Researcher: The target is a bacterial VOC domain-containing protein: MIHHVQIACPEGAEDRMRAFYTGVLGWHELPKPPLLAARGGCWFAVPGGGELHVGVESDFRAARKAHPAFVVDIDAVGSALIQAGSPVRWADPAEIPGRGRFHTDDPVGNRLEFLEAER

The starting antibody Fv, numbered sequentially along each chain, is: VH: QVQLVQSGAEVKKPGASVKVSCKASGYTSTYLLMNWMRQAPGQGLEWMGWITSIDNRATYADKFQGRVTFTLDTSISTAYMELSRLRSDDTAVYYCARLRLFSLRADDDYWGQGTLVTVSS VL: DVVMTQSPLSLPVTLGQPASISCRSSQSLELAPGINSLHWYLQKPGQSPQLLIYLASNRASGVPDRFSGSGSGTDFTLKISRVEAEDVGVYYCMQLQQLPPTFGQGTKLEIK

Folding the sequences together gives this model.
Amino acid sequence: MIHHVQIACPEGAEDRMRAFYTGVLGWHELPKPPLLAARGGCWFAVPGGGELHVGVESDFRAARKAHPAFVVDIDAVGSALIQAGSPVRWADPAEIPGRGRFHTDDPVGNRLEFLEAER
Amino acid sequence: QVQLVQSGAEVKKPGASVKVSCKASGYTSTYLLMNWMRQAPGQGLEWMGWITSIDNRATYADKFQGRVTFTLDTSISTAYMELSRLRSDDTAVYYCARLRLFSLRADDDYWGQGTLVTVSS
Amino acid sequence: DVVMTQSPLSLPVTLGQPASISCRSSQSLELAPGINSLHWYLQKPGQSPQLLIYLASNRASGVPDRFSGSGSGTDFTLKISRVEAEDVGVYYCMQLQQLPPTFGQGTKLEIK
Repeated sequence: MIHHVQIACPEGAEDRMRAFYTGVLGWHELPKPPLLAARGGCWFAVPGGGELHVGVESDFRAARKAHPAFVVDIDAVGSALIQAGSPVRWADPAEIPGRGRFHTDDPVGNRLEFLEAER
Repeated sequence: QVQLVQSGAEVKKPGASVKVSCKASGYTSTYLLMNWMRQAPGQGLEWMGWITSIDNRATYADKFQGRVTFTLDTSISTAYMELSRLRSDDTAVYYCARLRLFSLRADDDYWGQGTLVTVSS
Repeated sequence: DVVMTQSPLSLPVTLGQPASISCRSSQSLELAPGINSLHWYLQKPGQSPQLLIYLASNRASGVPDRFSGSGSGTDFTLKISRVEAEDVGVYYCMQLQQLPPTFGQGTKLEIK
């Protein structure tokens, strides 16, 4: 079981990350421990379990391939992303049969994947 | 098993407002996503907008922007549509629905029974 | 907005004969290769719409196999191989490729 995934953002981007992960995706922000809060960044609860940690990285560069994937209600999440003007890039259903899935980017270019539950 | 039950028919005068409720039961998703459609007598279906429980964000079709408001009460799994400044051409059956949008696994669509709103001048 | 155009708008059919309904969109409905965001609904007299075909060619649960959907891009077809009395109603196509979702004008199927 994964406790959390860490991604990064540039210094000063935390409010943009909040606007996306809380404002668009509806994920609740988690308090950071006081000593870690001084380093910036923000943490979010992932619906269904686990956490997403955003850390500040001075030479930030979004990864080209590496990305987290989340099991979601893709009708609800896809609708929220389209409504917010975020890209929704549907995957070829032959790759993982029976599971709708798509990729998007967060505000600083981290790739994210969303897919529906099996069953 | 999923059911959407709407409030009863309404008769209104021009200039008034109407509020239609849509209660969901048997719904297993942790999110509510509710579409609103209408159908004027003898006419086709028209999408009015949707609302999601993610942050109570609503999207309205341009035609209804400024006159319609969607709300959710997630504690009772109920969506509401309020249409203001009614005109006689707002006479229609109003539907709430959970539409199959993108899911390859979702069951069928779920539609409410419809609510007739009559606006008589 | 994506304009959805159905033809015919009125379709009188003899029982047991085939029926075909066309739906054309003003823009491609392709989400991914082989996946088109086009759905077909039937509204029987006095009822709410019910889903028949999703993503252009997949029958919804409980829909008889005499119903089939085909097409891609901008041109789509719903076929009924042998019309039965219970098939009477208005057929709509709807796109969900982009907001706002839009419906065709409807095709009223009647037994002549």

Modeller: All structures and binding effects here are computed predictions, untested by experiment.

Researcher: With H: marking the heavy chain, L: the light chain and no prefix the target, is H:Y31F/H:L104V a gain, a loss or no change?

Modeller: A predicted loss, so the start remains our reference. There, H:Y31 rests against A76, while H:L104 meets G100 and hydrogen-bonds through its backbone to E116. The variant cannot be placed reliably on the target, so contacts cannot explain the loss.

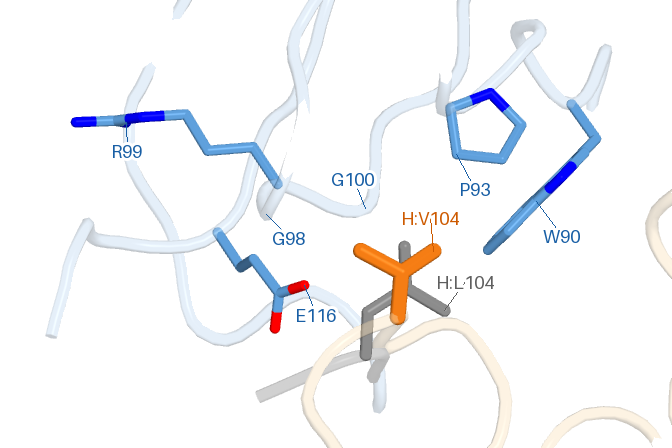
H:L104V, with the old side chain gray, the new one orange, and target residues including G100 and E116 blue. The close-ups each come from a single predicted structure, whose polar contacts are dashed; some don't hold up in repeat predictions, and the text doesn't count them.

Researcher: Does H:T59S/L:L99M leave binding intact?

Modeller: No, it is predicted to impair binding. H:T59 packs against and hydrogen-bonds to Q83, and L:L99 lies against I82. More flexible replacements might fit this helix less snugly, but the variant's placement is too uncertain to tell.

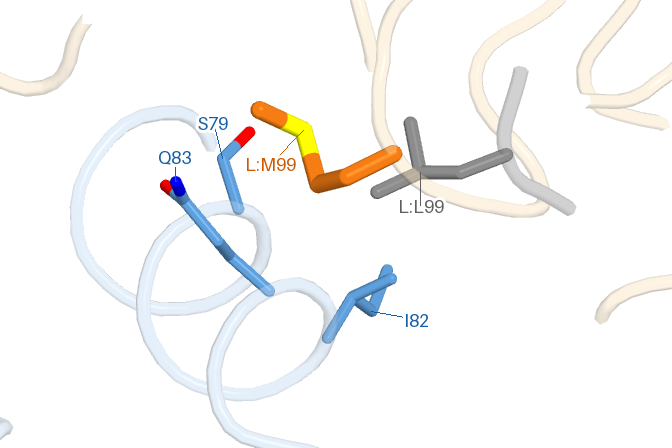
L:L99M beside target S79, I82 and Q83.

Researcher: Is H:Y31N a gain-of-affinity substitution?

Modeller: Yes, predicted affinity improves, and this becomes the reference. Tyrosine's packing against A76 gives way to asparagine brushing D73 and A76. Elsewhere, H:L101 gains a backbone hydrogen bond to D75, though H:R105 loses some packing. A smaller polar residue in CDR-H1 may let CDR-H3 settle better against the helix.

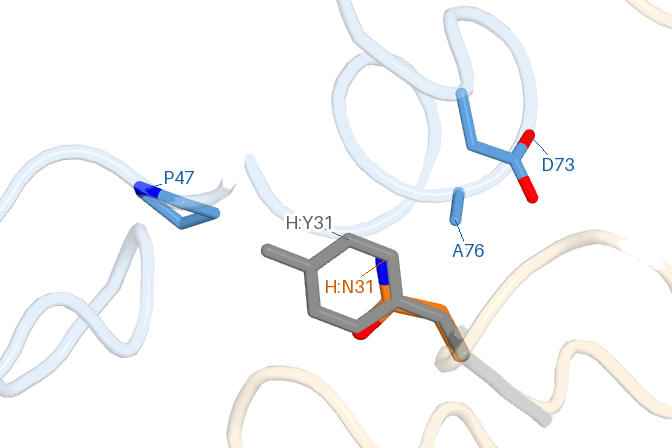
H:Y31N near target P47, D73 and A76.

Researcher: Is L:P101F likely to be harmful to binding?

Modeller: No, it is predicted to help, and it is kept. Neither residue at this CDR-L3 position keeps contact with the target. H:R105 regains packing against E116 while H:L101 and H:F102 lose some, so the contacts offer no clear explanation.

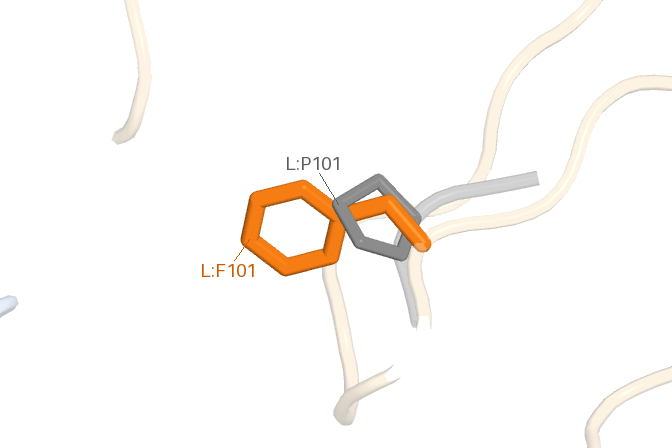
L:P101F, with no target residue close enough to draw.

Researcher: Gain, loss or no change from H:I54A/H:A58L?

Modeller: A large predicted loss. In CDR-H2, H:I54 nestles among L25, A76, V77 and A80, whereas alanine only grazes L25. H:L58 adds a backbone hydrogen bond to Q83, but uncovering that hydrophobic patch probably costs much more.

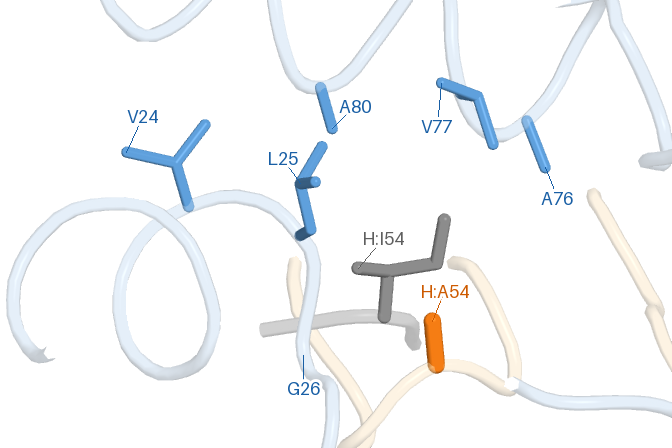
H:I54A among target L25, A76, V77 and A80.

Researcher: Does H:L104V/L:P33K leave binding intact?

Modeller: Yes, predicted binding is essentially untouched, and the reference stays. Valine preserves the CDR-H3 contacts with G98 and G100 and the backbone bond to E116, and also reaches R99. In CDR-L1, lysine gives up only proline's faint contacts with D92 and P93.

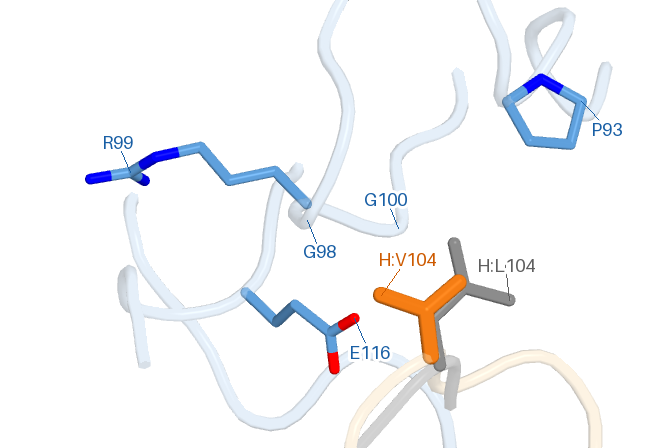
H:L104V beside target G98, R99, G100 and E116.

Researcher: Does H:L32V/H:R57E raise affinity?

Modeller: No, it reduces predicted affinity. H:R57 packs against Q83 and bonds to it through the backbone, while glutamate hardly reaches it. The salt bridge from H:R98 to D73 also disappears. Heavy position 32 has no lasting target contact either way, but could contribute indirectly.

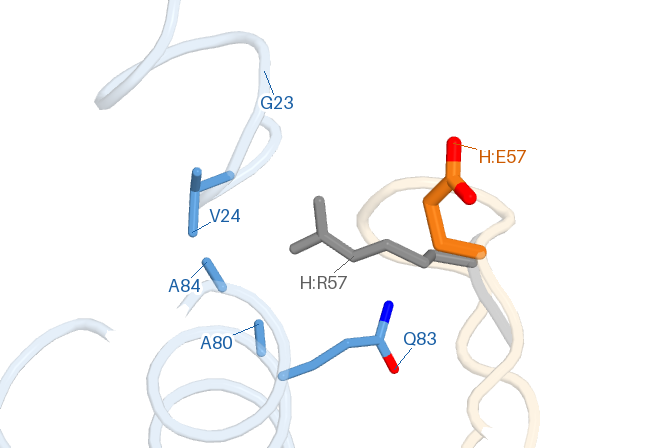
H:R57E near target G23, V24 and Q83.

Researcher: Is H:I54L/H:A58V likely to be harmful?

Modeller: Yes, it is predicted to be very harmful. Leucine keeps L25 but loses A76, V77 and A80, while H:V58 gains a backbone bond to Q83. Leucine and isoleucine are the same size, so branching may matter here. However, both trials at heavy position 54 also enlarge H:A58, which may share the blame.

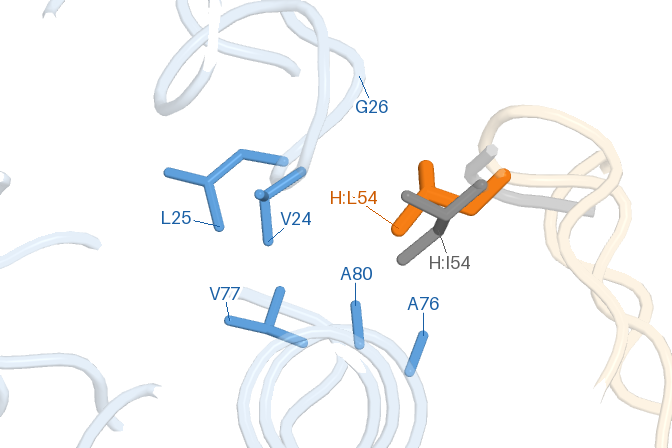
H:I54L among target L25, A76, V77 and A80.

Researcher: Gain, loss or no change from H:N31Y/H:R57K?

Modeller: Essentially no predicted change, so the reference stands. Tyrosine again rests on A76, and lysine keeps arginine's positive charge and backbone bond to Q83, without the packing. Since H:Y31N helps on its own, either lysine offsets the reversal or that preference depends on the surrounding sequence.

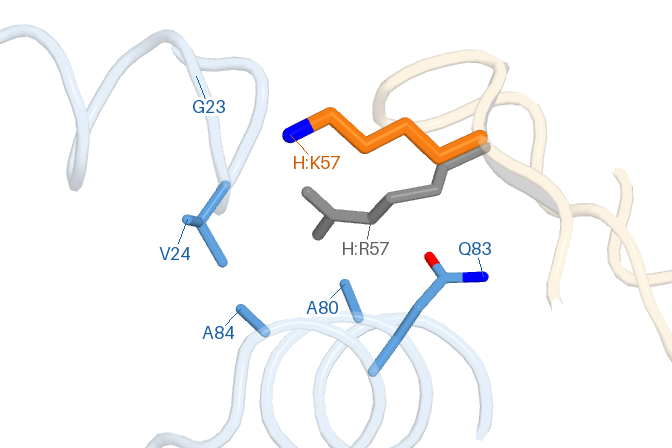
H:R57K near target G23, V24 and Q83.

Researcher: Does H:F102I/H:S103N leave binding intact?

Modeller: No, it severely impairs modelled binding. Both original CDR-H3 residues hydrogen-bond to D75 through their backbones, with phenylalanine also covering I82 and W90 and serine bonding to E116. Of these contacts, only W90 survives. The new shapes may distort a loop that suits those acidic residues.

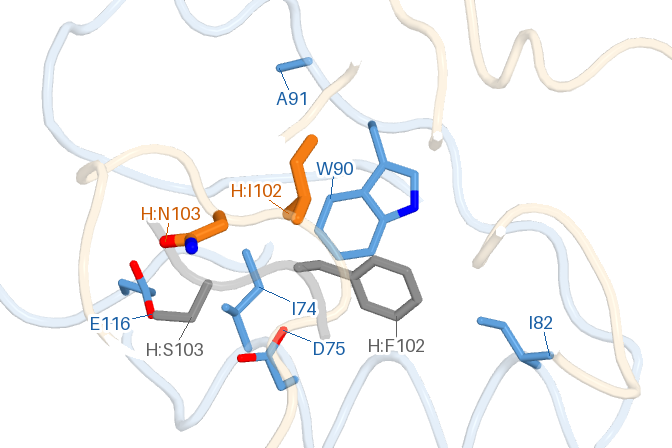
H:F102I/H:S103N beside target D75, I82, W90 and E116.

Researcher: Is H:D55G/H:F102H a gain-of-affinity pair?

Modeller: Yes, computed affinity improves, and both edits carry forward. Histidine retains the D75 backbone bond and W90 packing, though it loses I82. Glycine, like aspartate, only skims G23 and V24, but nearby H:R57 now bonds to the G23 backbone and H:T52 to Q83. Less charge or more flexibility may help CDR-H2 settle, although neither edit is isolated.

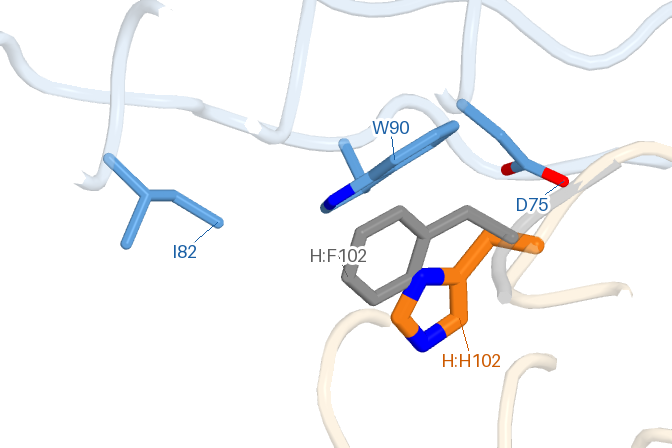
H:F102H beside target D75, I82 and W90.

Researcher: Is H:R57S/H:R105E likely to harm binding?

Modeller: Yes, harm is expected. Serine still bonds to Q83 but loses G23. In CDR-H3, glutamate turns a like-charge encounter with R119 into a salt bridge, yet sits near negative E116 and loses arginine's hydrogen bonds to G98, E116 and A117. The arginines' reach to the target backbone may be worth more than the new charge pair.

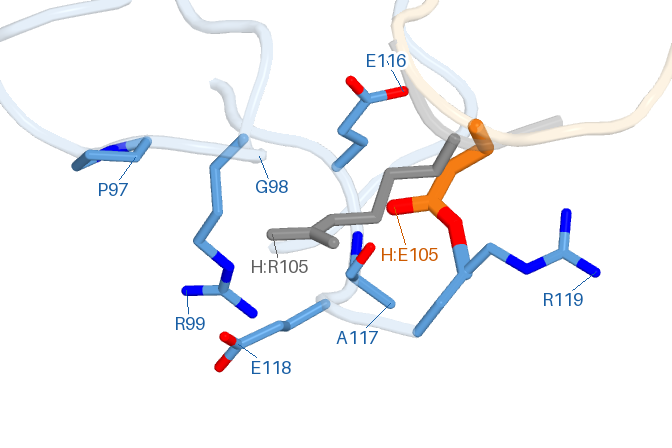
H:R105E near target G98, E116, A117 and R119.

Researcher: Gain, loss or no change from H:W50Y/H:T52N?

Modeller: A predicted gain, making this the reference. In CDR-H2, tyrosine keeps tryptophan's contact with Q83 but releases S79, while asparagine trades threonine's hydrogen bond to Q83 for one to the A76 backbone. A smaller ring and a longer polar side chain may together fit the helix better.

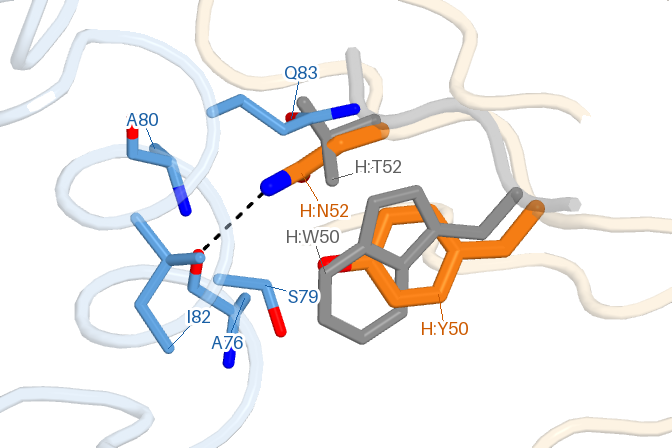
H:W50Y/H:T52N alongside target A76, S79 and Q83.

Researcher: Does H:L99I leave binding intact?

Modeller: Yes, it is essentially untouched in the prediction, and the edit is not kept. Either hydrophobic residue at this CDR-H3 position merely brushes D75. H:S103 loses its packing against I74 at little apparent cost.

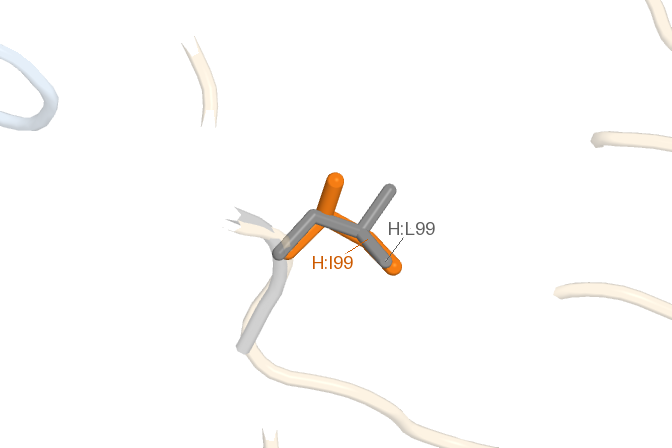
H:L99I, with no target residue near enough to show.

Researcher: Does H:L99N/L:P33K increase affinity?

Modeller: No, predicted affinity falls sharply. Lysine replaces proline's packing against D92 with a salt bridge, and asparagine still only grazes D75, but H:N31, H:L33 and H:Y50 lose packing along the helix. Because L:P33K is tolerated in an earlier pair, I suspect the polar asparagine undermines support for the heavy-chain loops.

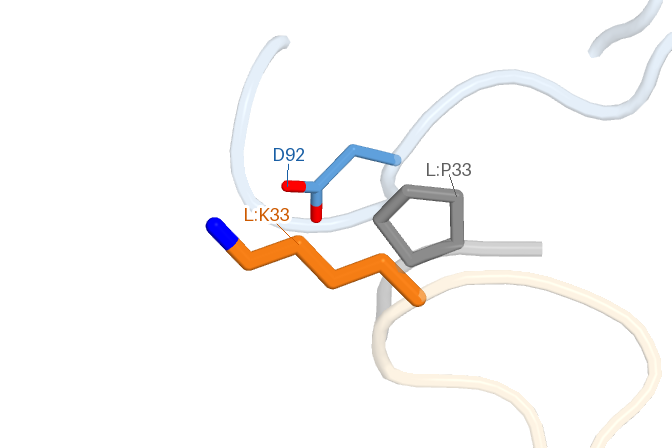
L:P33K beside target D92.

Researcher: Is H:Y50W/H:H102F likely to be harmful?

Modeller: Yes, this double reversal is predicted to weaken binding. Tryptophan regains S79, and phenylalanine keeps histidine's D75 and W90 contacts. Elsewhere H:N52 gains a bond to Q83, while H:S103 loses I74 and L:I35 loses W90. The larger rings may disturb their neighbours, but the contacts do not settle the cause.

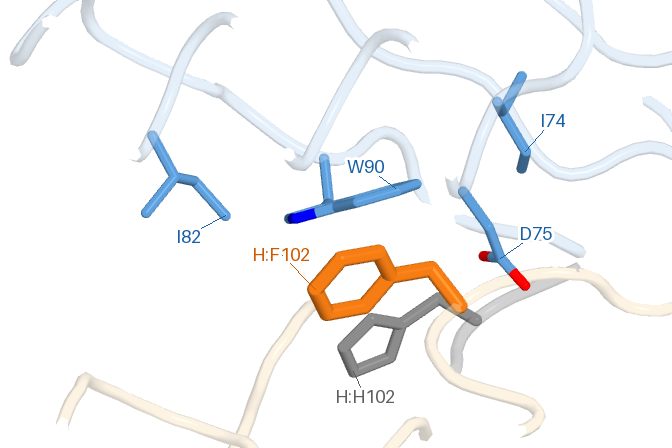
H:H102F near target I74, D75, I82 and W90.

Researcher: Which design is best overall?

Modeller: The one carrying H:Y31N/H:W50Y/H:T52N/H:D55G/H:F102H/L:P101F. It has a confidently modelled interface and is predicted to bind far better than the start: VH: QVQLVQSGAEVKKPGASVKVSCKASGYTSTNLLMNWMRQAPGQGLEWMGYINSIGNRATYADKFQGRVTFTLDTSISTAYMELSRLRSDDTAVYYCARLRLHSLRADDDYWGQGTLVTVSS VL: DVVMTQSPLSLPVTLGQPASISCRSSQSLELAPGINSLHWYLQKPGQSPQLLIYLASNRASGVPDRFSGSGSGTDFTLKISRVEAEDVGVYYCMQLQQLPFTFGQGTKLEIK

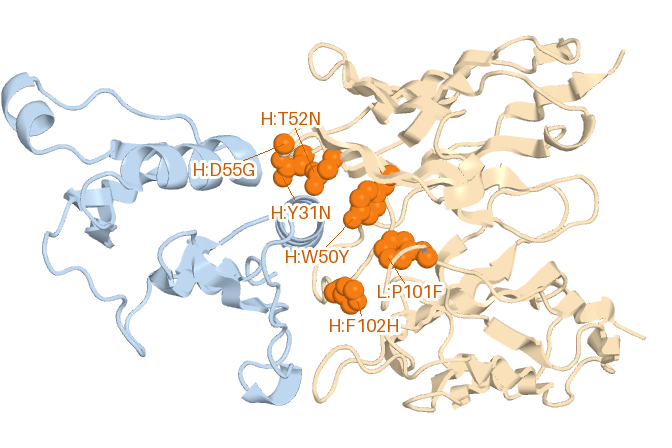
The whole final complex, with the target pale blue, the binder pale orange and side chains that differ from the start as orange spheres.

Researcher: What does this target want from a binder?

Modeller: The predictions favor a CDR-H3 that offers backbone hydrogen bonds to D75 from heavy positions 101 to 103, and to E116 from 104 and 105. That goes with a compact ring at H:H102 against W90, a small hydroxyl side chain at H:S103, arginine at H:R105, and H:R98 paired with D73. Heavy position 99 appears to need a hydrophobic residue, and CDR-L1 adds packing around W90 and P93.

Along the helix from A76 to Q83, they favor isoleucine at H:I54 on the hydrophobic patch, small polar H:N31, H:Y50 together with H:N52, and a long positive side chain at heavy position 57. H:G55 is favored in combination with H:H102, and L:F101 seems to help indirectly.

They disfavor the combinations that uncover the hydrophobic patch, break the backbone bonds to D75, or put glutamate at heavy position 57 or 105. A new salt bridge does not ensure better predicted binding when packing or hydrogen bonds are lost with it.